A glutamate on one helix of archaemetzincin, a zinc metalloprotease from Pyrobaculum aerophilum, was hydrogen-bonded to four consecutive residues of the starting nanobody. That structure, like every structure and binding outcome here, came from computation rather than experiment.

Target sequence: MRPRITVVAPSRIKPLEIPEFTTIWQFKDIDISHFLDLARGQCRADKVVEALSNGVKSPTVYVLDCDGYYPGLNFVFGLAVPVLKTAVVFTARLVGPRFEERLVKEITHEAGHLYGLAHCANPSCVMYFSNSLLDTDRKSPYFCPKCRENLARIL

Starting nanobody: EVQLLESGGGEVQPGGSLRLSCAASGFILSDRLMSWYRQAPGKQREWVSTIGWLGSTFYAESVKGRFTISRDNAKNTLYLQMSSLRAEDTAVYYCATYEDDQRRHPFGGDPSYWGQGTLVTVKP

The predicted pose of the binder on its target:
């Protein structure tokens, strides 16, 4: 069957269908002010994941209402740290009419990393690294055949 | 160039203690997610402990309460303090870190950089 993930999201977000995973939705309004780099107005993704990973026992994706970055990049849509079983998806740049589609894709992408998948070179695969919203909007919410085979070997 | 050099392994009686060190060069240790792994003879390499960017520490269940990961940022050195050692702790211990280039998939499960290892033998 499909692998399991937990998604912890703000209460304003309703549960979404995540086609590649069996998803357990939890809702928590996390105060992001603790994570803000005030000079940038952004949350530093690696430190966010570390702070949220305490007590995590199974693959968990946190959805946060923040604009994320990682050193060397001006922004990131998310970050996964598989050894900590924890990932984050940042919503600030996903807003607009396609928000739910974009959120599904980014959750799927980070959850794929938590299960050991690498980035994919196929721009239509959900595991493709998005440099922009256009990249996210172009890719499907599904693993390509190669990534699906890789996942089957890991499971 | 990322380099990791472990030391401090040796023989010890059951219940004894050892402190492992991992000298890092080519990067600032506190900028990286750092882990210890171990490999017992005939077994797969297994995760032991991780220290995060903020200093949070994480442990495999088998070592919780007995092992302590730490770092000294001024010396660019990672440590593993092991106590209450058991025969099952006999292994080669490796210091490791992960790819951190977001475009190449940092943290993709297995570390990308490893030391050569230091042997810990707990006598029967």
């Amino acid at each position: 069957m499909r692998p399991r993930i937990t998604v912890v999201a703000p209460s304003r977000i309703k549960p979404l269908e995540i086609p590649e995973f069996t998803t357990i939705w939890q809702f928590k309004d996390i105060d992001i002010s603790h994570f803000l780099d005030l000079a940038r107005g952004q949350c530093r993704a690696d430190k966010v994941v570390e702070a949220l990973s305490n007590g995590v026992k199974s693959p968990t994706v946190y959805v946060l209402d923040c604009d994320g970055y990682y050193p060397g990049l001006n922004f990131v849509f998310g970050l996964a740290v598989p050894v900590l079983k924890t990932a984050v998806v940042f919503t600030a740049r996903l807003v607009g009419p396609r928000f739910e589609e974009r959120l599904v894709k980014e959750i799927t992408h980070e959850a794929g990393h938590l299960y050991g998948l690498a980035h994919c070179a196929n721009p239509s695969c959900v595991m493709y690294f998005s440099n922009s919203l256009l990249d996210t909007d172009r890719k499907s919410p599904y693993f390509c055949p190669k990534c699906r085979e890789n996942l089957a070997r890991i499971l | 160039e990322v380099q990791l050099l472990e030391s401090g392994g040796g023989e010890v009686q059951p219940g004894g203690s050892l402190r492992l060190s991992c000298a890092a060069s080519g990067f600032i240790l506190s900028d990286r997610l750092m882990s210890w792994y171990r490999q017992a003879p005939g077994k797969q390499r297994e995760w032991v402990s991780t220290i995060g960017w903020l200093g949070s520490t994480f442990y495999a269940e088998s070592v919780k309460g007995r092992f302590t990961i730490s770092r000294d940022n001024a010396k660019n050195t990672l440590y593993l303090q092991m106590s209450s050692l058991r025969a099952e702790d006999t292994a080669v211990y490796y210091c490791a870190t992960y790819e951190d280039d977001q475009r190449r998939h940092p943290f993709g499960g297995d570390p990308s950089y490893w030391g050569q290892g230091t042997l810990v033998t707990v006598k029967p």

With each chain numbered sequentially, not by an antibody scheme, that glutamate was E50, and its partners were W53, L54, G55 and S56 of CDR2. Framework residues W47 and F58 rested on target V83 and L84, respectively, while CDR3 reached target Y70, L73, L79 and F129, among others. Each design was made from, and compared with, the best one so far, called the template.

## Design 1: G52H

G52H greatly reduced predicted binding. The CDR2 glycine had only grazed target E50, and with histidine the nanobody could not be placed reliably. There may have been no room for a ring beside the loop's hydrogen bonds.

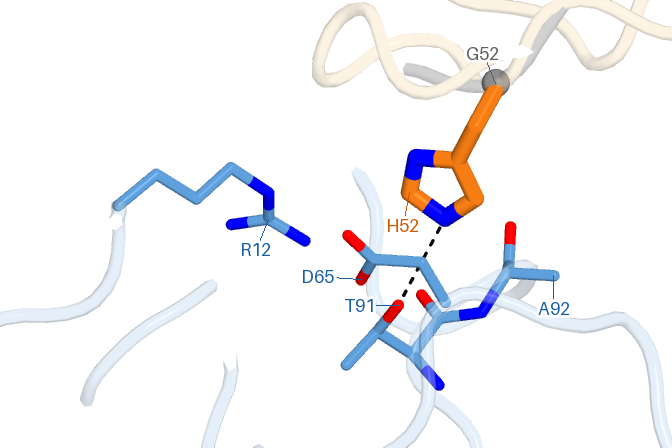
G52H near target R12, D65, T91 and A92, with the old binder laid onto the new pose, the old side chain gray, the new one orange and target residues blue. Dashes in these pictures mark polar contacts in a single prediction; a bond that most other predictions lack is treated as absent in the text.

## Design 2: Q102G, F107L, G108L

With Q102G, F107L and G108L together in CDR3, predicted affinity rose sharply. The pose shifted, and where G108 had brushed target P82, L108 packed against target V81 and made a main-chain hydrogen bond with strand residue A80. Position 107 moved from target L79 and V81 to P82 and H113, while position 102 gave up its packing on L73 and F129. Binder D101 and R104 gained hydrogen bonds to target H119 and N74, respectively. Pairing with the strand plausibly helped, though no change was tested alone. This became the template.

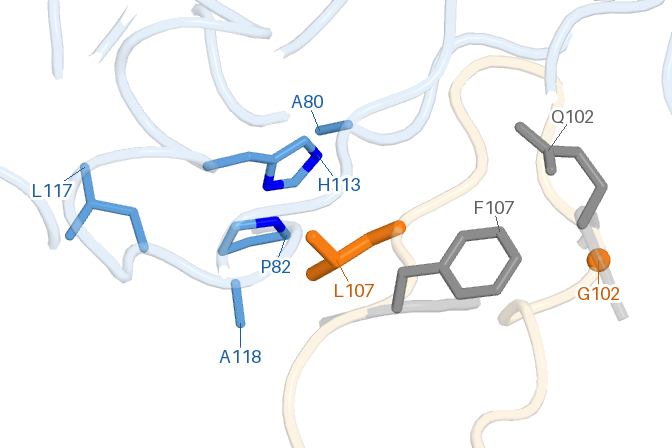
F107L and Q102G with target A80, P82, H113, L117 and A118, the old binder overlaid on the new pose.

## Design 3: W53A

Predicted affinity fell steeply with W53A. The CDR2 tryptophan had lain across target D46 and E50; alanine kept the backbone bond to E50 but packed on K47 instead. The pose shifted, costing contacts with target S53, Y70 and L84, and a new salt bridge from binder D31 to target R44 did not compensate. The broad indole probably helped seat the nanobody on the helix.

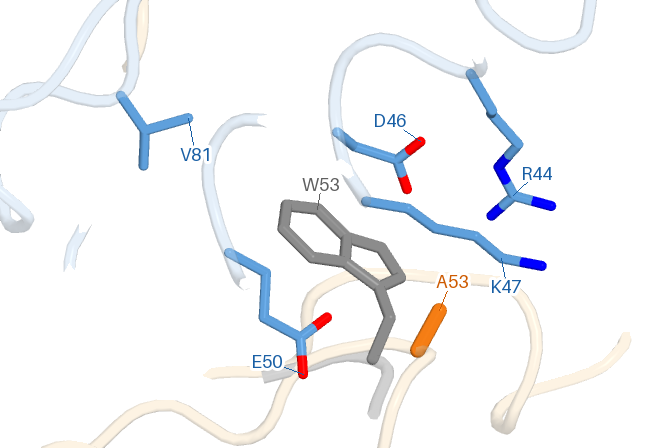
W53A beside target R44, D46, K47, E50 and V81.

## Design 4: Y98V, R104V, L107N

Combining Y98V, R104V and L107N strongly reduced predicted binding. Position 98 lost its faint touch on target V83. V104 still lay against target F75 and F77 but lacked arginine's hydrogen bonds to N74 and F75. N107 hydrogen-bonded to target H113 and left P82. A polar amide may suit that spot less well than leucine, but the three effects could not be separated.

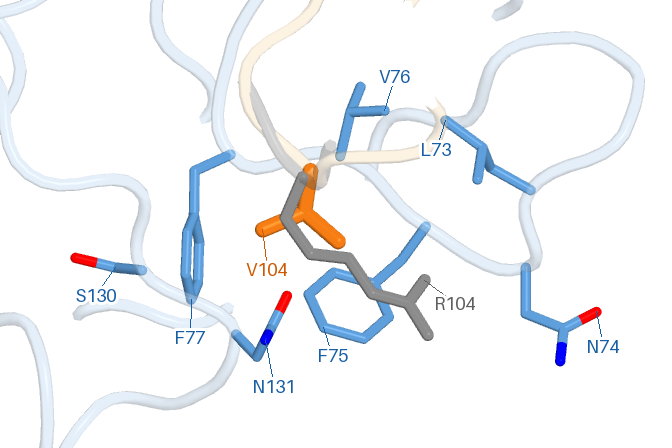
R104V among target N74, F75, F77 and N131.

## Design 5: T50W, W53L, L107S

T50W, W53L and L107S together brought a large fall in predicted affinity. No reliable pose remained. The original residues had covered three patches of the target: L84, then D46 and E50, then P82 and H113. Crowding at the first or lost surface at the others could have been responsible.

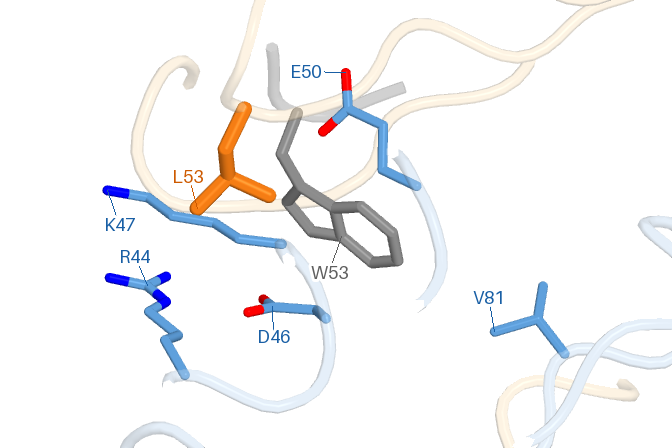
W53L with target R44, D46, K47, E50 and V81.

## Design 6: R104A

R104A reduced predicted binding. Alanine retained the main-chain bond with target F77 and a contact with N131, but lost the hydrogen bonds to N74 and F75 and the packing on both phenylalanines. Those losses alone did not establish the cause.

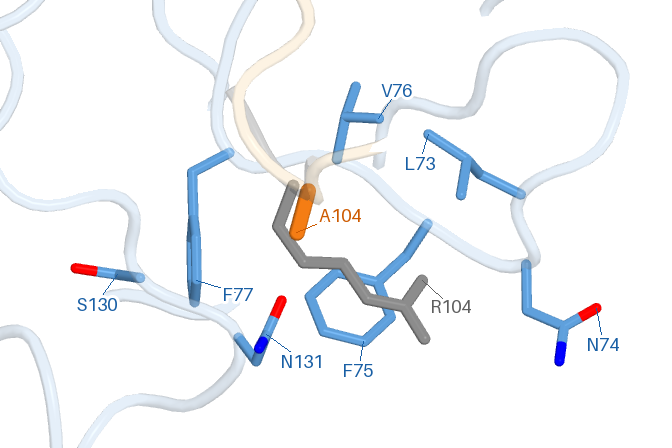
R104A facing target N74, F75, F77 and N131.

## Design 7: G102K

After G102K, predicted binding was essentially unchanged. Glycine had skimmed target L73, and lysine merely skimmed P71 and L73, suggesting a peripheral position where a long charged chain had little to engage.

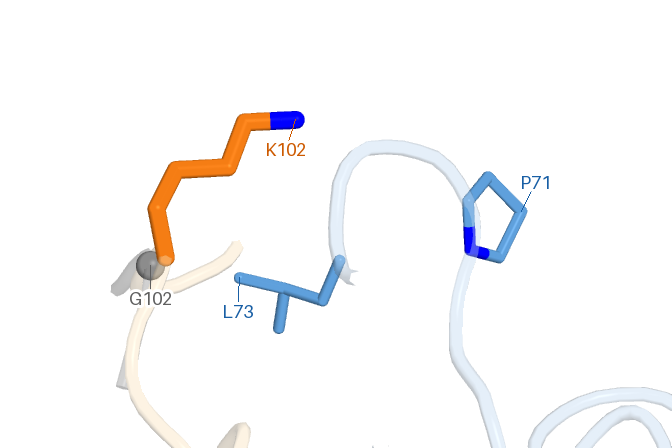
G102K near target P71 and L73.

## Design 8: S56K

Predicted affinity held level with S56K. Lysine kept the backbone bond and packing with target E50, lost serine's side-chain hydrogen bond, and reached target A51. Despite the opposite charges, no salt bridge to E50 formed.

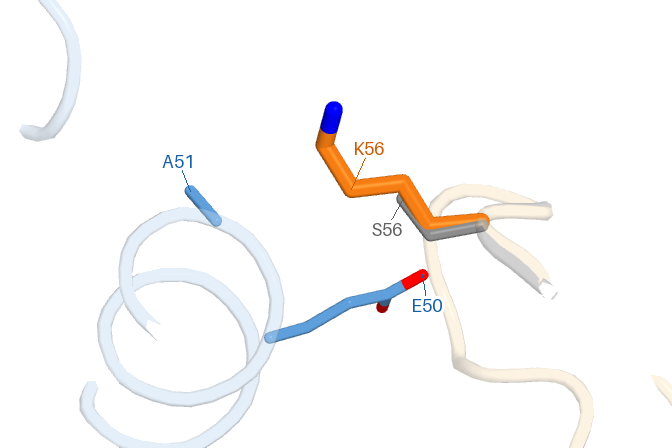
S56K against target E50 and A51.

## Design 9: R104G

R104G left predicted binding about the same. Glycine preserved only the main-chain bond with target F77, while neighbouring binder residues R103 and H105 picked up target N131 and F129, respectively. A more flexible loop may have compensated in a way the alanine version could not, since lost side-chain contacts cannot explain both results.

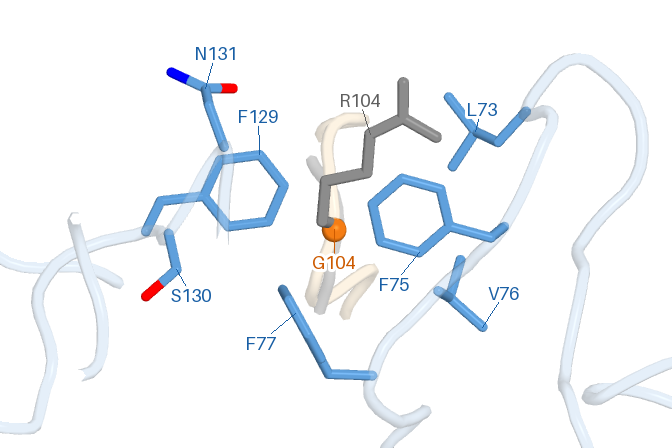
R104G with target F75, F77, F129 and N131.

## Design 10: Y98W, R104F, H105W

The three aromatic changes Y98W, R104F and H105W made no appreciable difference to predicted affinity. In a shifted pose, W98 settled on target V83 and F104 had no lasting contact. Binder H105 had nestled among target F77, E106, H109 and S130, hydrogen-bonding to E106; the larger tryptophan engaged only target H119. Gains and losses may have cancelled, and the template stayed.

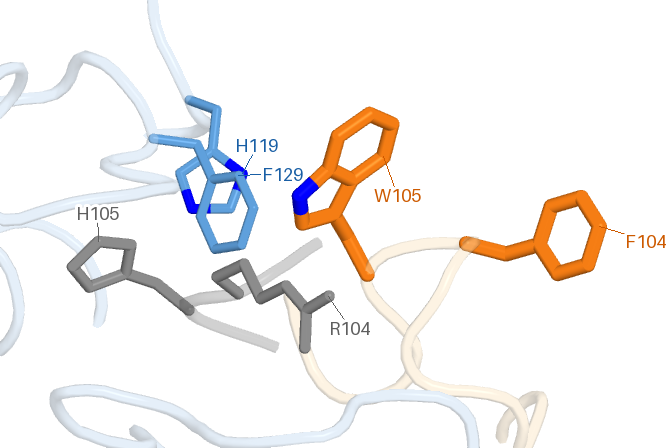
H105W and R104F with target H119 and F129, the old binder overlaid on the new pose.

## Design 11: R104L

Predicted binding was unchanged by R104L. Leucine matched arginine's packing on target F75, F77 and N131 and kept the main-chain bond with F77. The charge and the two lost hydrogen bonds therefore seemed dispensable.

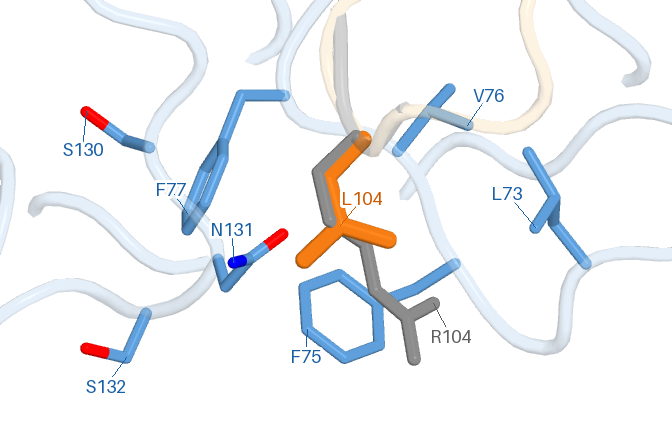
R104L against target F75, F77 and N131.

## Design 12: S56R

With S56R, predicted affinity stayed about where it was. Arginine exchanged serine's side-chain bond to target E50 for packing on A51 and a hydrogen bond to its backbone. Serine, lysine and arginine all bonded to E50 through their own backbone, which may explain why they were interchangeable.

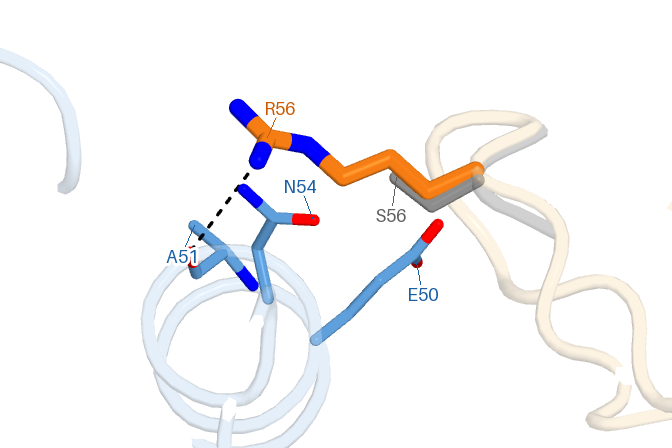
S56R beside target E50, A51 and N54.

## Design 13: D100P

D100P improved predicted binding. Both residues packed against target Y70, so the contacts did not explain the gain. Proline may have stiffened CDR3 in a useful shape, or offered the tyrosine ring a better partner than a carboxylate. The change was carried into the template.

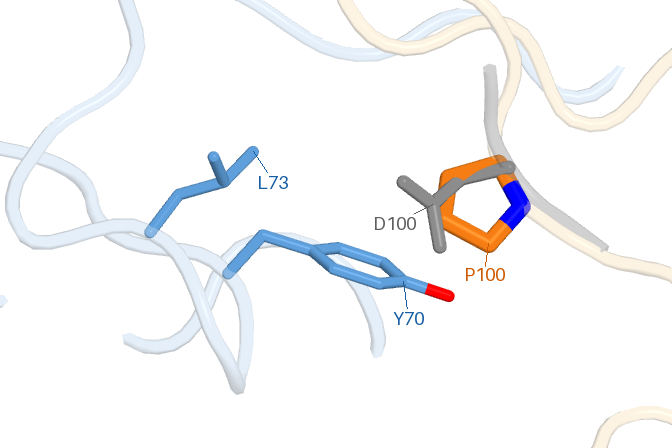
D100P next to target Y70 and L73.

## Design 14: L107Y

L107Y had no clear effect on predicted binding. Tyrosine lay against target P82 and H113 just as leucine had, so the site apparently accepted a ring without rewarding it. Leucine stayed.

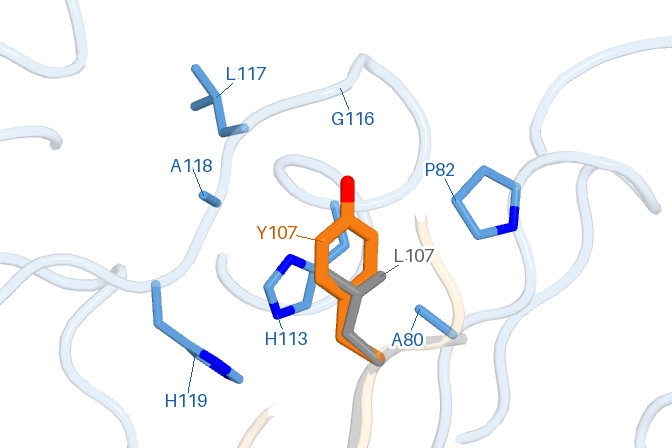
L107Y among target A80, P82, H113 and L117.

## Design 15: R104N

Predicted affinity rose with R104N. Asparagine kept the hydrogen bonds to the backbone of target F75 and F77 and the packing on F75, F77 and N131, while letting go of N74 and S130. Next door, binder H105 gained a bond to the backbone of target S130. A compact, neutral residue may have held these loops at less cost than a long, charged one. This design became the template.

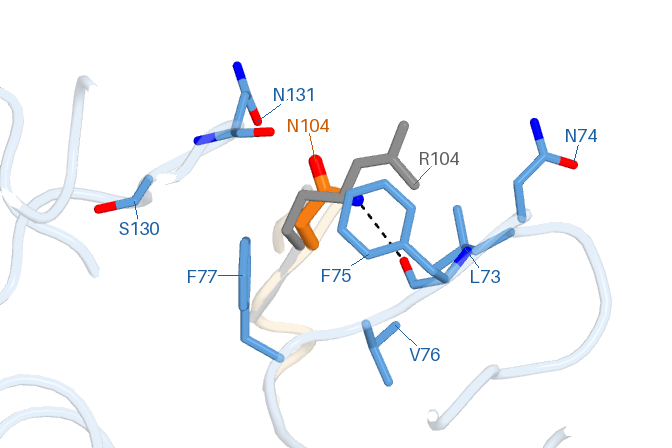
R104N with target N74, F75, F77, S130 and N131.

## Design 16: H105R

H105R lowered predicted affinity. Arginine preserved histidine's packing, turned the hydrogen bond with target E106 into a salt bridge and added a bond to T136, but it also came close to target K139. Repulsion from that lysine, or the cost of burying a charge, may have outweighed the new interactions.

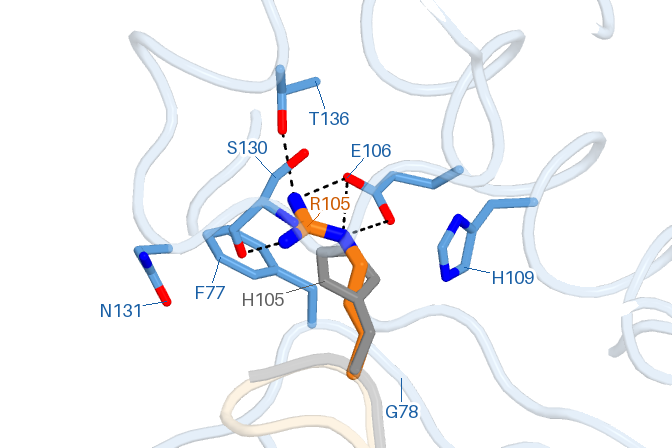
H105R among target F77, E106, H109, S130 and T136.

## Design 17: L54Y

Predicted binding was much the same after L54Y. Tyrosine maintained leucine's contacts with target K47 and E50, packed on D46, and hydrogen-bonded to R44 and D46. Such bonds to charged surface residues often just replace bonds to water, which could explain the lack of gain.

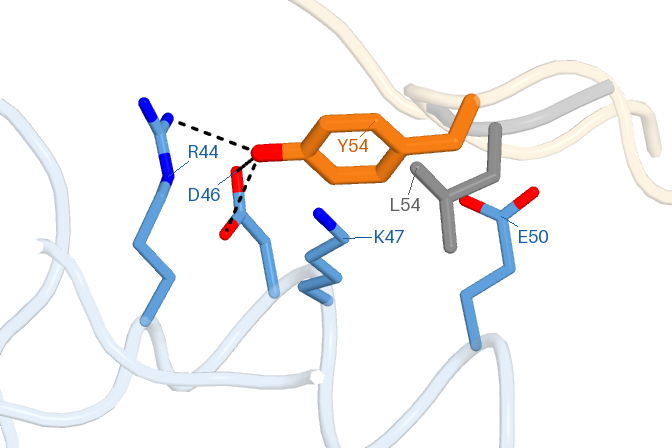
L54Y along target R44, D46, K47 and E50.

## Design 18: N104G

With N104G, predicted affinity fell. The main-chain bond with target F77 survived, but the bond to F75 and the packing on F75, F77 and N131 were gone. This agreed with the earlier ranking, in which glycine matched arginine and asparagine surpassed it.

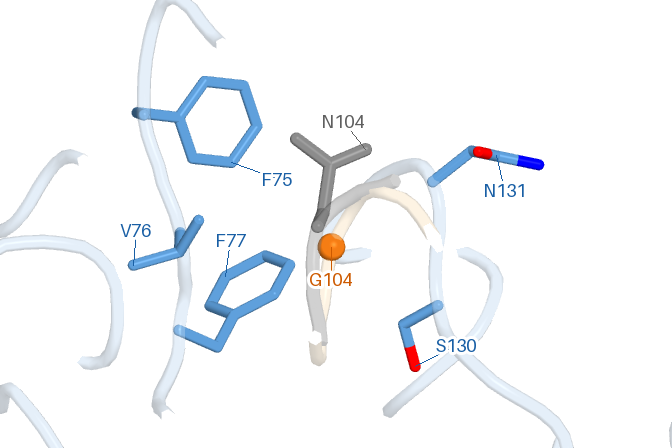
N104G facing target F75, V76, F77, S130 and N131.

## Design 19: N104Y

N104Y left predicted affinity about level. Tyrosine kept the packing on target F75, F77 and N131 and the main-chain bond with F77. Both the bond to target F75 and the one from binder H105 to target S130 disappeared, so neither seemed essential. Asparagine remained in the template.

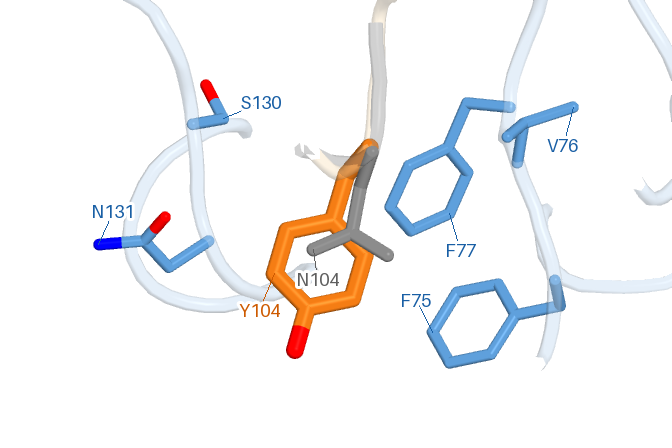
N104Y against target F75, V76, F77, S130 and N131.

## The final design and its interface

Design 15 was the best overall, with predicted binding far stronger than at the start and a confidently modelled interface. It carried D100P, Q102G, R104N, F107L and G108L, all in CDR3.

Final nanobody: EVQLLESGGGEVQPGGSLRLSCAASGFILSDRLMSWYRQAPGKQREWVSTIGWLGSTFYAESVKGRFTISRDNAKNTLYLQMSSLRAEDTAVYYCATYEPDGRNHPLLGDPSYWGQGTLVTVKP

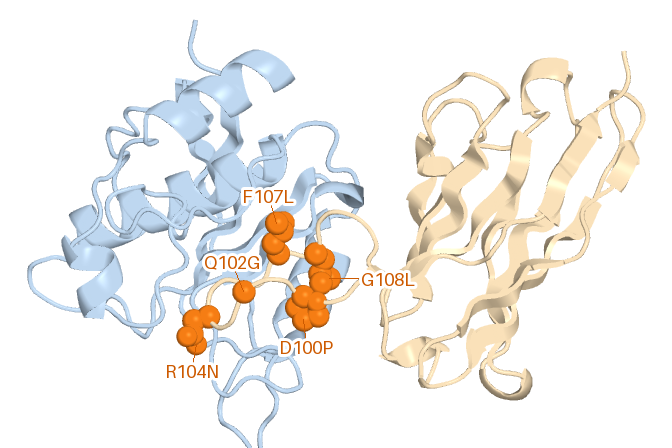
The whole final complex, with the target pale blue, the binder pale orange and side chains that differ from the start as orange spheres.

The predictions favored a binder that held two regions of the target. At the helix, the backbone of binder residues 53 to 56 gripped target E50, with glycine preferred at 52 and a broad tryptophan at 53. Binder W47, T50 and F58 covered the nearby hydrophobic pair V83 and L84 of the target. Extra hydrogen bonds at binder position 54, or positive charge at 56 or 102, brought no predicted benefit.

Along the target's strand and adjoining loops, the predictions favored CDR3 main-chain bonds from position 104 to target F77 and from 106 and 108 to target A80. Around them, they favored proline at 100 against target Y70, leucine or tyrosine at 107 against target P82 and H113, and histidine at 105 beside target E106. Leucine at 108 covered target Y70 and V81, though its contribution was never isolated. At 104, asparagine and tyrosine, both neutral and polar, did best, for reasons the contacts only partly explained.

The changes to avoid, by these predictions, were bulk at 52, a small residue at 53, alanine or glycine in place of asparagine at 104, and arginine at 105. Small polar residues at 107 were also suspect, although they appeared only alongside other changes.